# Side-chain preferences of a minibinder for a Blautia GGDEF protein

A lone tyrosine supplies the only aromatic ring in the site considered here, a largely helical surface of aliphatic and charged residues on a GGDEF domain-containing protein from Blautia.

Target sequence: MSPDSLKAKERKARLQYMSYRDMLTTLYNRNRYIQVLEGMQAKTVIKTGVAYIDINGLKRVNDLYGHEAGDRLIINTARSMLAILPENAYRVGGDEFVLICFDMDEKIFRSKVRDICDSIAAKRISVSVGAVWEESSSELETMLRRADDLMYEEKKKYYEEHGVV

Starting minibinder, 82 residues: NIEIEILEIQIDILYGVVEALMARIAKLLKKVKKGDKKAKKLVKLLKKLLNFTFDVISDLEEEKEAKEREEAKANGTPFPRQ

The two are predicted to dock like this:
Amino acid sequence: MSPDSLKAKERKARLQYMSYRDMLTTLYNRNRYIQVLEGMQAKTVIKTGVAYIDINGLKRVNDLYGHEAGDRLIINTARSMLAILPENAYRVGGDEFVLICFDMDEKIFRSKVRDICDSIAAKRISVSVGAVWEESSSELETMLRRADDLMYEEKKKYYEEHGVV
Amino acid sequence: NIEIEILEIQIDILYGVVEALMARIAKLLKKVKKGDKKAKKLVKLLKKLLNFTFDVISDLEEEKEAKEREEAKANGTPFPRQ
């Protein structure tokens, strides 16, 4: 392989990395998340688990302690995800994260989600979580909407207990 | 691995410090709203300490991850994060 061909391969890999990774957390970004959804349109997914995770109270942290502190919560939440599911986690919003695990047994998927949540809680970070697993599904987007709904229900309970944060 | 366990303990203690600093700052901010100039000065100092504590946590997490990669390589098991 020539030096010029090797440089071109390295540049393409770097551009792909930058275009699909979140700069703050190095998780996959929203663009990659959308690409995965589009690529799975009209396809059956097998033994698939998905989860939505949202940081509770991030606006209050930013307001009271500054944006640097809020960024640290985001970074440390993402670090827990990277440690346990390094290729399955996406940051899709400011405080919102998604896990997508294809071809994974339900018990393993649920264990990974629990481990991530325990890791985040050990960092004194509060999150709301919704997780869905199916043996077979014709629509990944429907699974994700259900996971989002479950997460939102947990988030409503958080706000009822702690007020608007 | 005792080195990893020591790092885990250190990181846990420091997250406890973060929690305590946040609680202290929140209480002091109530005094700042009432015009307490000493509280305002202390909040600025505690925010700097909070950010420093986060930096130390980040350094320790990187050290722990490096040691975990070394252990996984020595045992022939894949490490889940690069």
């Amino acid at each position: 392989m020539s030096p010029d061909s090797l440089k071109a391969k390295e540049r393409k890999a770097r551009l792909q990395y930058m275009s699909y990774r979140d700069m703050l957390t190095t998780l996959y970004n929203r663009n990659r998340y959308i690409q995965v959804l589009e690529g799975m349109q009209a396809k059956t997914v097998i033994k698939t688990g998905v989860a939505y995770i949202d940081i509770n109270g991030l606006k209050r942290v930013n307001d009271l302690y500054g944006h640097e502190a809020g960024d640290r919560l985001i970074i440390n939440t993402a670090r827990s995800m990277l440690a346990i599911l390094p290729e399955n986690a996406y940051r899709v919003g400011g405080d919102e994260f998604v896990l997508i695990c294809f071809d994974m047994d339900e018990k393993i998927f649920r264990s990974k989600v629990r481990d991530i949540c325990d890791s985040i809680a050990a960092k004194r970070i509060s999150v709301s979580v919704g997780a869905v697993w199916e043996e077979s599904s014709s629509e990944l987007e429907t699974m994700l909407r259900r996971a989002d709904d479950l997460m939102y229900e947990e988030k409503k309970k958080y706000y009822e207990e702690h007020g608007v944060v | 691995n005792i080195e990893i366990e020591i790092l885990e303990i250190q990181i846990d203690i420091l997250y406890g410090v973060v929690e305590a600093l946040m609680a202290r700052i929140a209480k002091l901010l109530k005094k700042v709203k009432k015009g307490d100039k000493k509280a305002k000065k202390l909040v600025k100092l505690l925010k700097k300490l909070l950010n420093f504590t986060f930096d130390v946590i980040s350094d320790l997490e990187e050290e722990k991850e490096a040691k975990e990669r070394e252990e996984a390589k020595a045992n022939g098991t894949p490490f889940p994060r690069q």

All structures and effects are computational predictions, and none has been confirmed by experiment.

The tyrosine, target Y65, meets M22 and I25 from binder helix 1 and K47 and L50 from helix 2. Helix 1 also reaches target R124, while helix 2 runs past target R72 and R79 and leads into a C-terminal loop. Each mutant is built on, and compared with, the best design so far, called the incumbent.

## The C-terminal loop and the R79 patch

P80V probably impairs binding severely. In the starting design, this proline in the binder's loop rests against target P86, whereas valine finds no lasting partner. Proline restricts the backbone, so it may help hold the loop against the target. The swap is not kept.

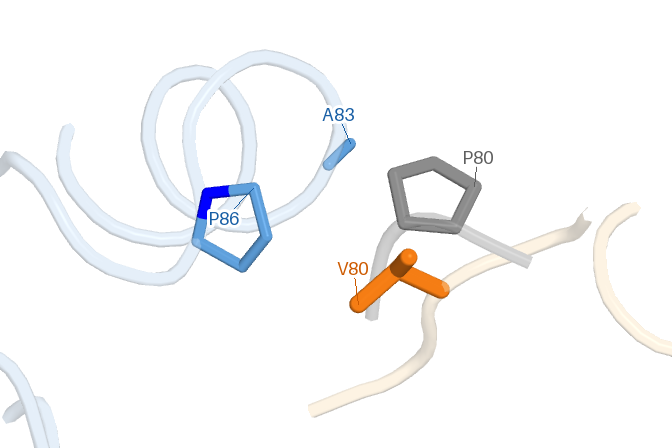
P80V beside target A83 and P86, with the old side chain in gray, the new one in orange and target residues in blue. Throughout, dashed lines are the polar contacts of just the one model drawn; the text follows the consensus of the predictions, so the two can differ.

If the binder undergoes E62D, its complex is predicted to form more readily. The helix 2 glutamate only grazes target R79, but aspartate forms a salt bridge with it. Binder E61 also gains a backbone hydrogen bond to R79, although binder D55 now lies near the like-charged target E68. Since the swap preserves charge, the benefit plausibly comes from better placement of the carboxylate. This mutant becomes the incumbent.

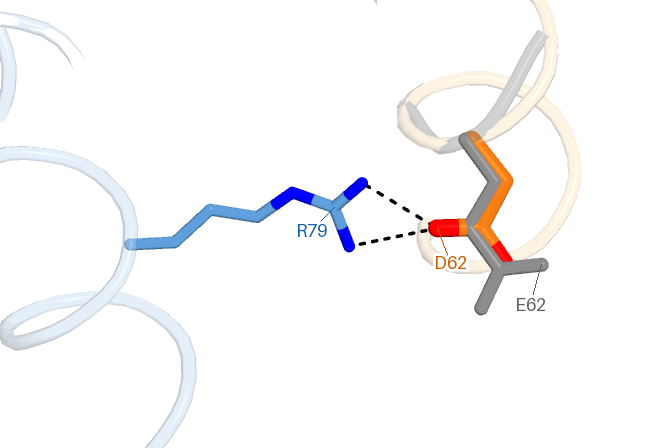
E62D beside target R79.

## Along helix 1

For E19R, the prediction is a large loss of affinity. Binder E19 lies against target R124 and forms a salt bridge with it, while the mutant cannot be placed reliably on the target. Repulsion between the two arginines is a likely cause, and E19 stays.

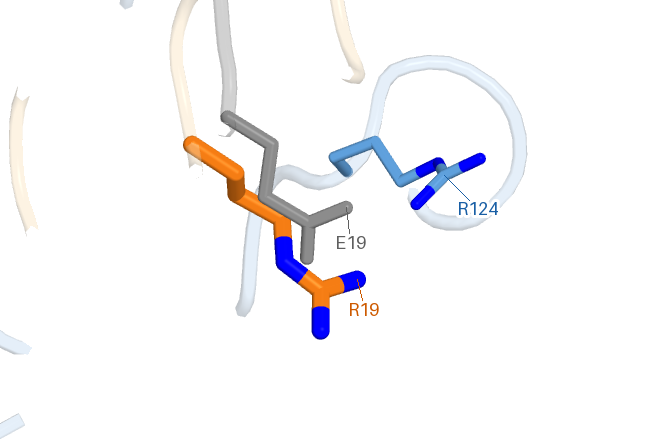
E19R beside target R124.

The expected effect of L29M on affinity is negligible. Leucine and methionine both rest on target L64, suggesting that this hydrophobic contact accepts either shape. Binder D55 is no longer close to target E68, but there is no clear benefit, and the incumbent stands.

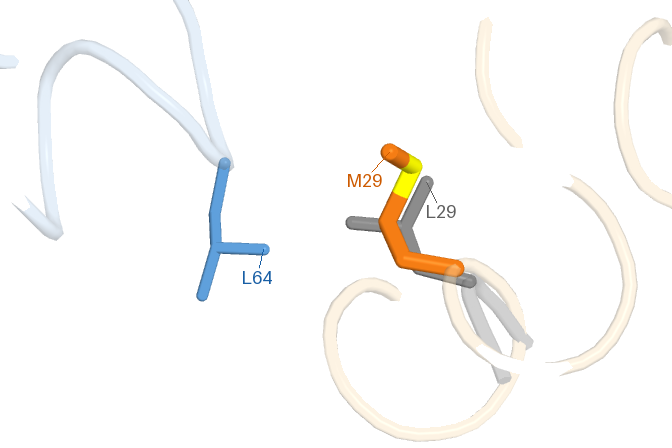
L29M beside target L64.

## The face of helix 2

The modelled grip of K47M/F54H/E65Y loosens greatly. In the incumbent, K47 lies along target Y65 and hydrogen-bonds to the backbone of target L64, F54 covers target A69 and R72, and E65 pairs with target R79. The swaps remove a hydrogen-bond donor, make the ring more polar and delete a negative charge. No dependable arrangement emerges, so the mutant is dropped without any one swap being singled out.

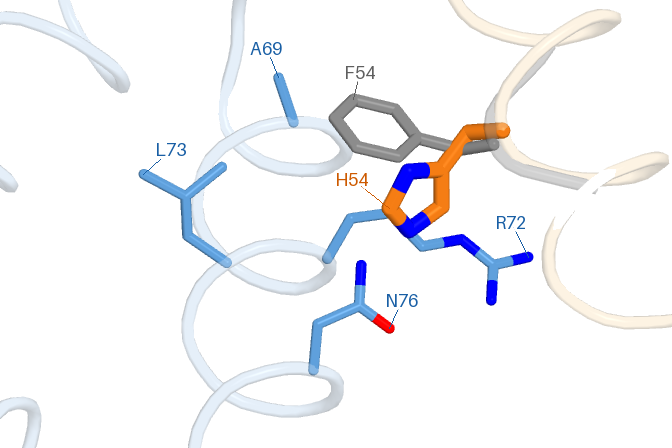
F54H, overlaid on the incumbent's pose, with target A69, R72, L73 and N76.

S58T/E61R/E65D is predicted to impair binding sharply. Binder S58 only brushes target R72 and R79, whereas E61 and E65 both engage R79. An arginine at 61 could repel that residue, and a shorter acid at 65 might not reach it. The mutant's position is too uncertain to test either idea, and it is set aside.

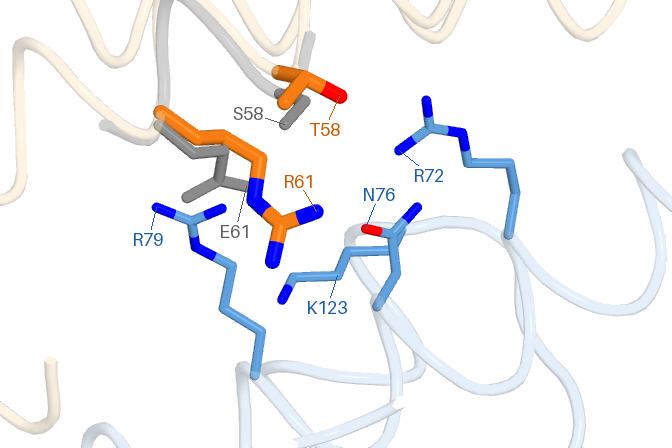
E61R and S58T, overlaid on the incumbent's pose, with target R72, N76, R79 and K123.

## Packing at K123, Y65 and A69

With Y15N, the complex is expected to form far less readily. The helix 1 tyrosine hydrogen-bonds to target N76 and leans on target K123. Asparagine can also form hydrogen bonds, but presumably lacks the reach and broad surface of an aromatic ring. The mutant has no well-defined binding mode and is not retained.

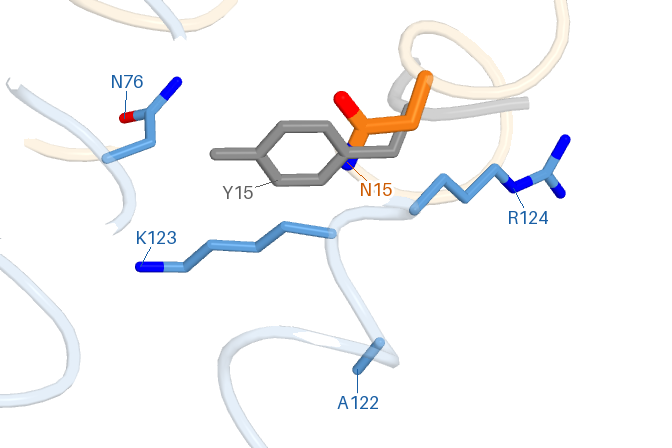
Y15N with target N76, A122, K123 and R124.

M22Y gives a large predicted loss of affinity. Binder M22, on helix 1, nestles against target Y65 and makes a backbone hydrogen bond with it. The mutant yields no trustworthy complex, perhaps because a rigid ring cannot fit where a flexible methionine does. M22 stays.

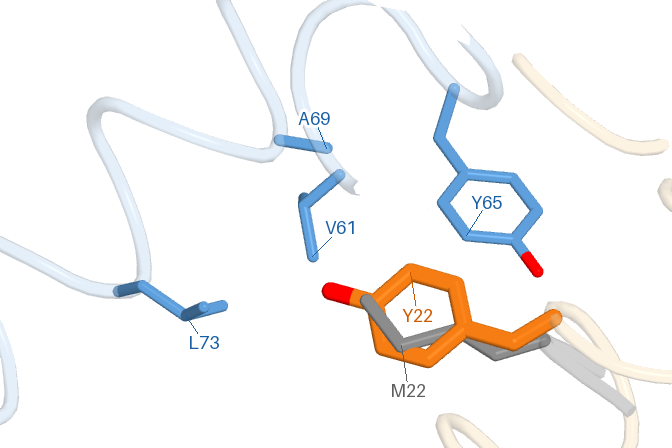
M22Y with target V61, Y65, A69 and L73.

The computed effect of E19D/F54M/R81P on affinity is strongly detrimental. The swaps shorten the acid paired with target R124, remove the ring over target A69 and R72, and put proline in place of a loop arginine that touches target L82. Losing the like-charge approach of binder R81 to target R79 does not rescue the combination. Without a reliable structure the causes remain unresolved, and the incumbent is unchanged.

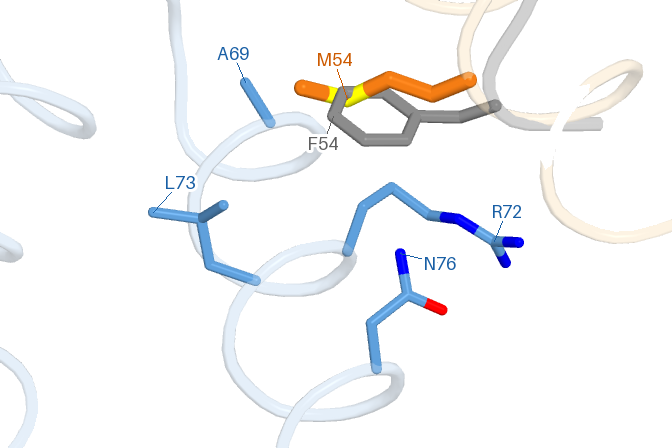
F54M with target A69, R72, L73 and N76.

## Around E68

The predicted grip of N51M tightens. On helix 2, the asparagine touches target E68 and hydrogen-bonds to it. Methionine gives up that bond but lies across target E68, A69 and R72. Charged side chains have nonpolar stems, and covering these along with the alanine may be worth more than a hydrogen bond for which water competes. N51M joins E62D in the incumbent.

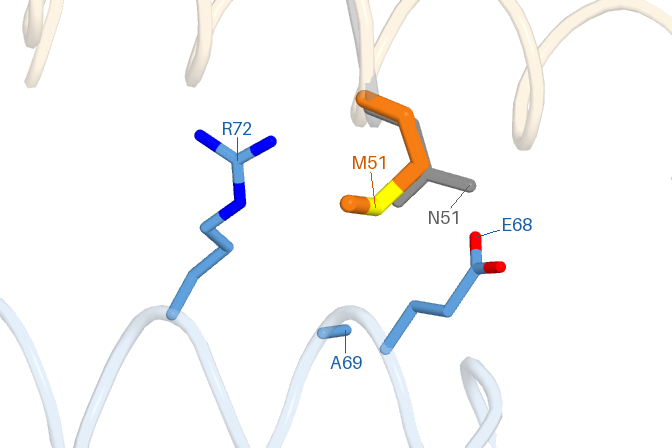
N51M with target E68, A69 and R72.

I25W/L29F/M51K is expected to weaken binding greatly. Binder I25 and L29 sit against target Y65 and L64, respectively, and the mutant has no credible placement. Larger rings may crowd those contacts, while lysine brings a positive charge toward target R72. Either could be responsible, and none of the swaps is kept.

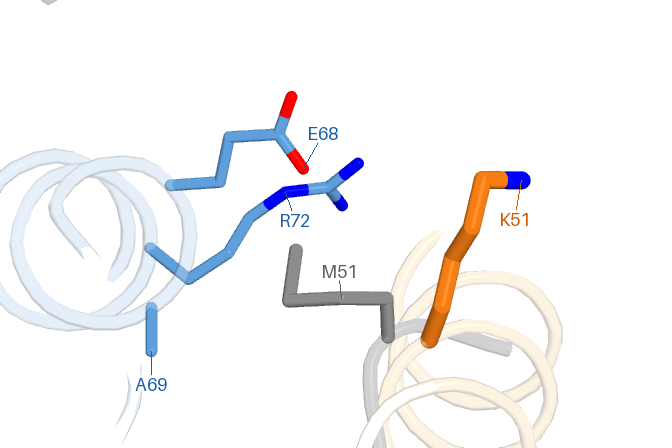
M51K, overlaid on the incumbent's pose, with target E68, A69 and R72.

## The R124 loop

If the binder undergoes Y15W/G16D/E19M, the complex is predicted to form more readily. On helix 1, W15 loses the tyrosine's hydrogen bond but spreads over target N76, K123 and R124. M19 keeps contact with R124 without the salt bridge, and D16 supplies one where glycine scarcely reached the target. Binder D12 also gains a backbone hydrogen bond to R124.

In effect, the negative charge moves from position 19 to 16, and nonpolar surface gathers around the arginine. This may explain the gain, although the credit belongs to the set. All three swaps are carried forward.

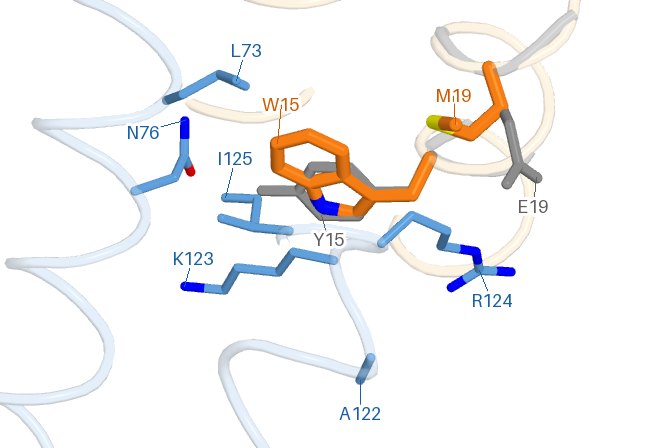
Y15W and E19M with target L73, N76, A122, K123, R124 and I125.

D16H/D55E/R81K brings a predicted loss of affinity. Binder H16 makes a hydrogen bond to target R124 in place of the salt bridge, E55 still pairs with target R72, and K81 loses the arginine's hold on target L82 and A83. Elsewhere, binder D12 loses its backbone hydrogen bond to R124, W15 its packing against R124, and M51 its packing against R72. The cost appears to be distributed, and the mutant is not adopted.

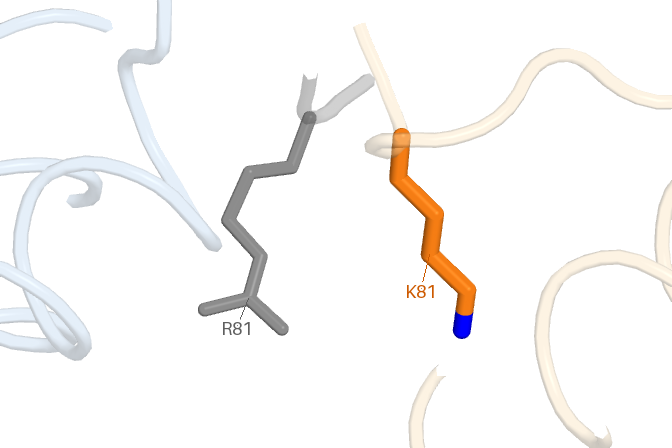
R81K, with the incumbent overlaid on the mutant's pose and no target residue near enough to be drawn.

## The R72 surface and the L64 edge

The expected effect of F54E on affinity is severely detrimental. In the incumbent, this helix 2 ring covers target A69, R72 and L73. Glutamate could in principle pair with R72, yet no convincing complex results. Placing a charge against alanine and leucine while removing the ring is probably too costly, and F54 stays.

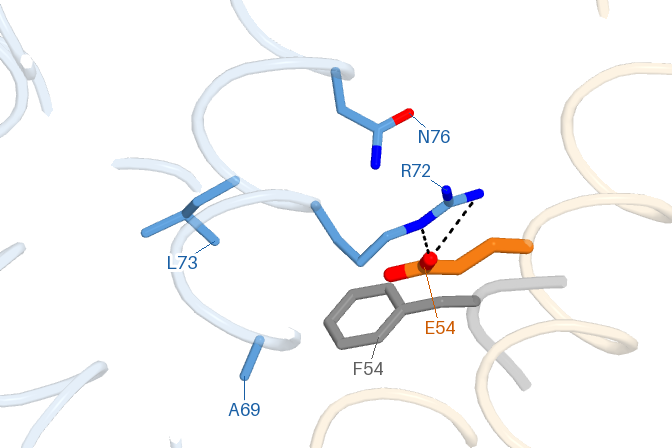
F54E with target A69, R72, L73 and N76.

The modelled grip of I25L/D55N/R81Q loosens markedly. The swaps change the branching next to target Y65, neutralize the acid paired with target R72, and replace the arginine lying on target L82 and A83. Loss of the salt bridge is a plausible contributor, but the mutant's geometry is uncertain and no swap is isolated. The incumbent remains.

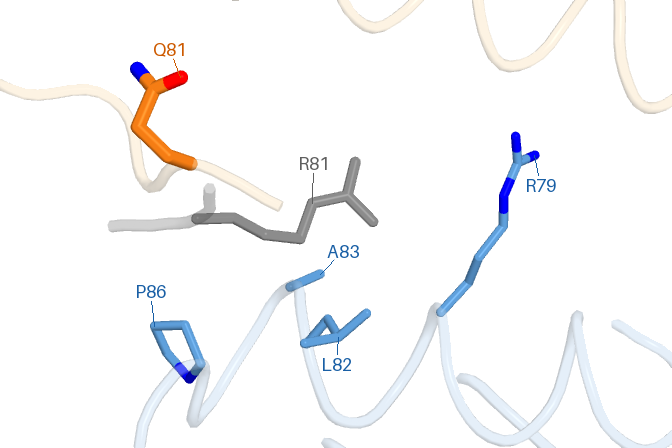
R81Q with target R79, L82, A83 and P86.

F54I is predicted to impair binding severely. Isoleucine keeps the position hydrophobic, yet the binder no longer settles into a clear orientation. Hydrophobicity alone therefore seems insufficient: a shorter, β-branched side chain may not span target A69, R72 and L73 as the flat ring does. F54 is retained.

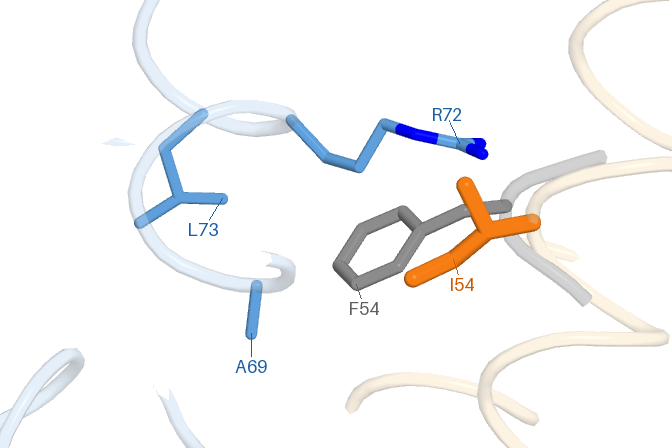
F54I, overlaid on the incumbent's pose, with target A69, R72 and L73.

With A26E, the complex is expected to form about as readily. The helix 1 alanine makes only glancing contact with target L64 and Y65, whereas glutamate rests on L64 and forms a salt bridge with target R60. These added contacts do not explain the unchanged outcome, and the swap is not carried forward.

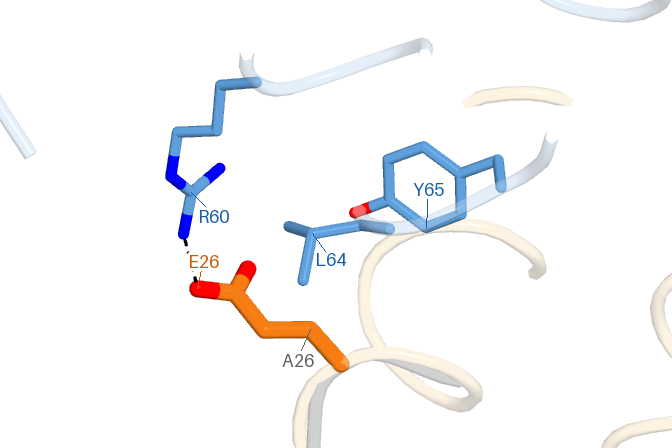
A26E with target R60, L64 and Y65.

## The interface as a whole

The best design overall is Y15W/G16D/E19M/N51M/E62D. It has a confidently modelled interface and is predicted to bind far better than the starting design.

Final sequence: NIEIEILEIQIDILWDVVMALMARIAKLLKKVKKGDKKAKKLVKLLKKLLMFTFDVISDLEDEKEAKEREEAKANGTPFPRQ

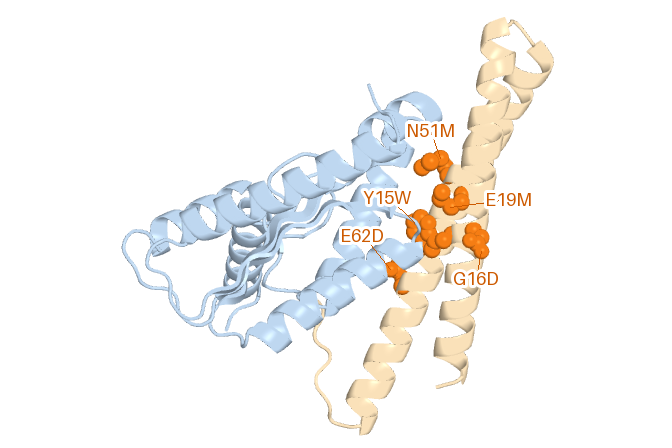
The final complex, with the target in pale blue, the binder in pale orange and side chains that differ from the start as orange spheres.

The predictions favor a binder that combines nonpolar packing with acids placed beside the target's arginines. Target R124 is best served by binder D12 and D16 together with a large aromatic at 15 and methionine at 19. Target R79 takes acids at 61, 62 and 65, with aspartate preferred to glutamate at 62. Around target A69 and R72, the favored set is methionine at 51, phenylalanine at 54 and an acid at 55. Target Y65 is enclosed by binder M22, I25, K47 and L50, while target L64 accepts leucine or methionine at 29.

The predictions argue against arginine at binder position 19, a small polar residue at 15, tyrosine at 22, and an acidic or β-branched replacement for F54. They also favor proline over valine at 80, although that comparison comes from the starting design and the contact with target P86 is absent from the final interface.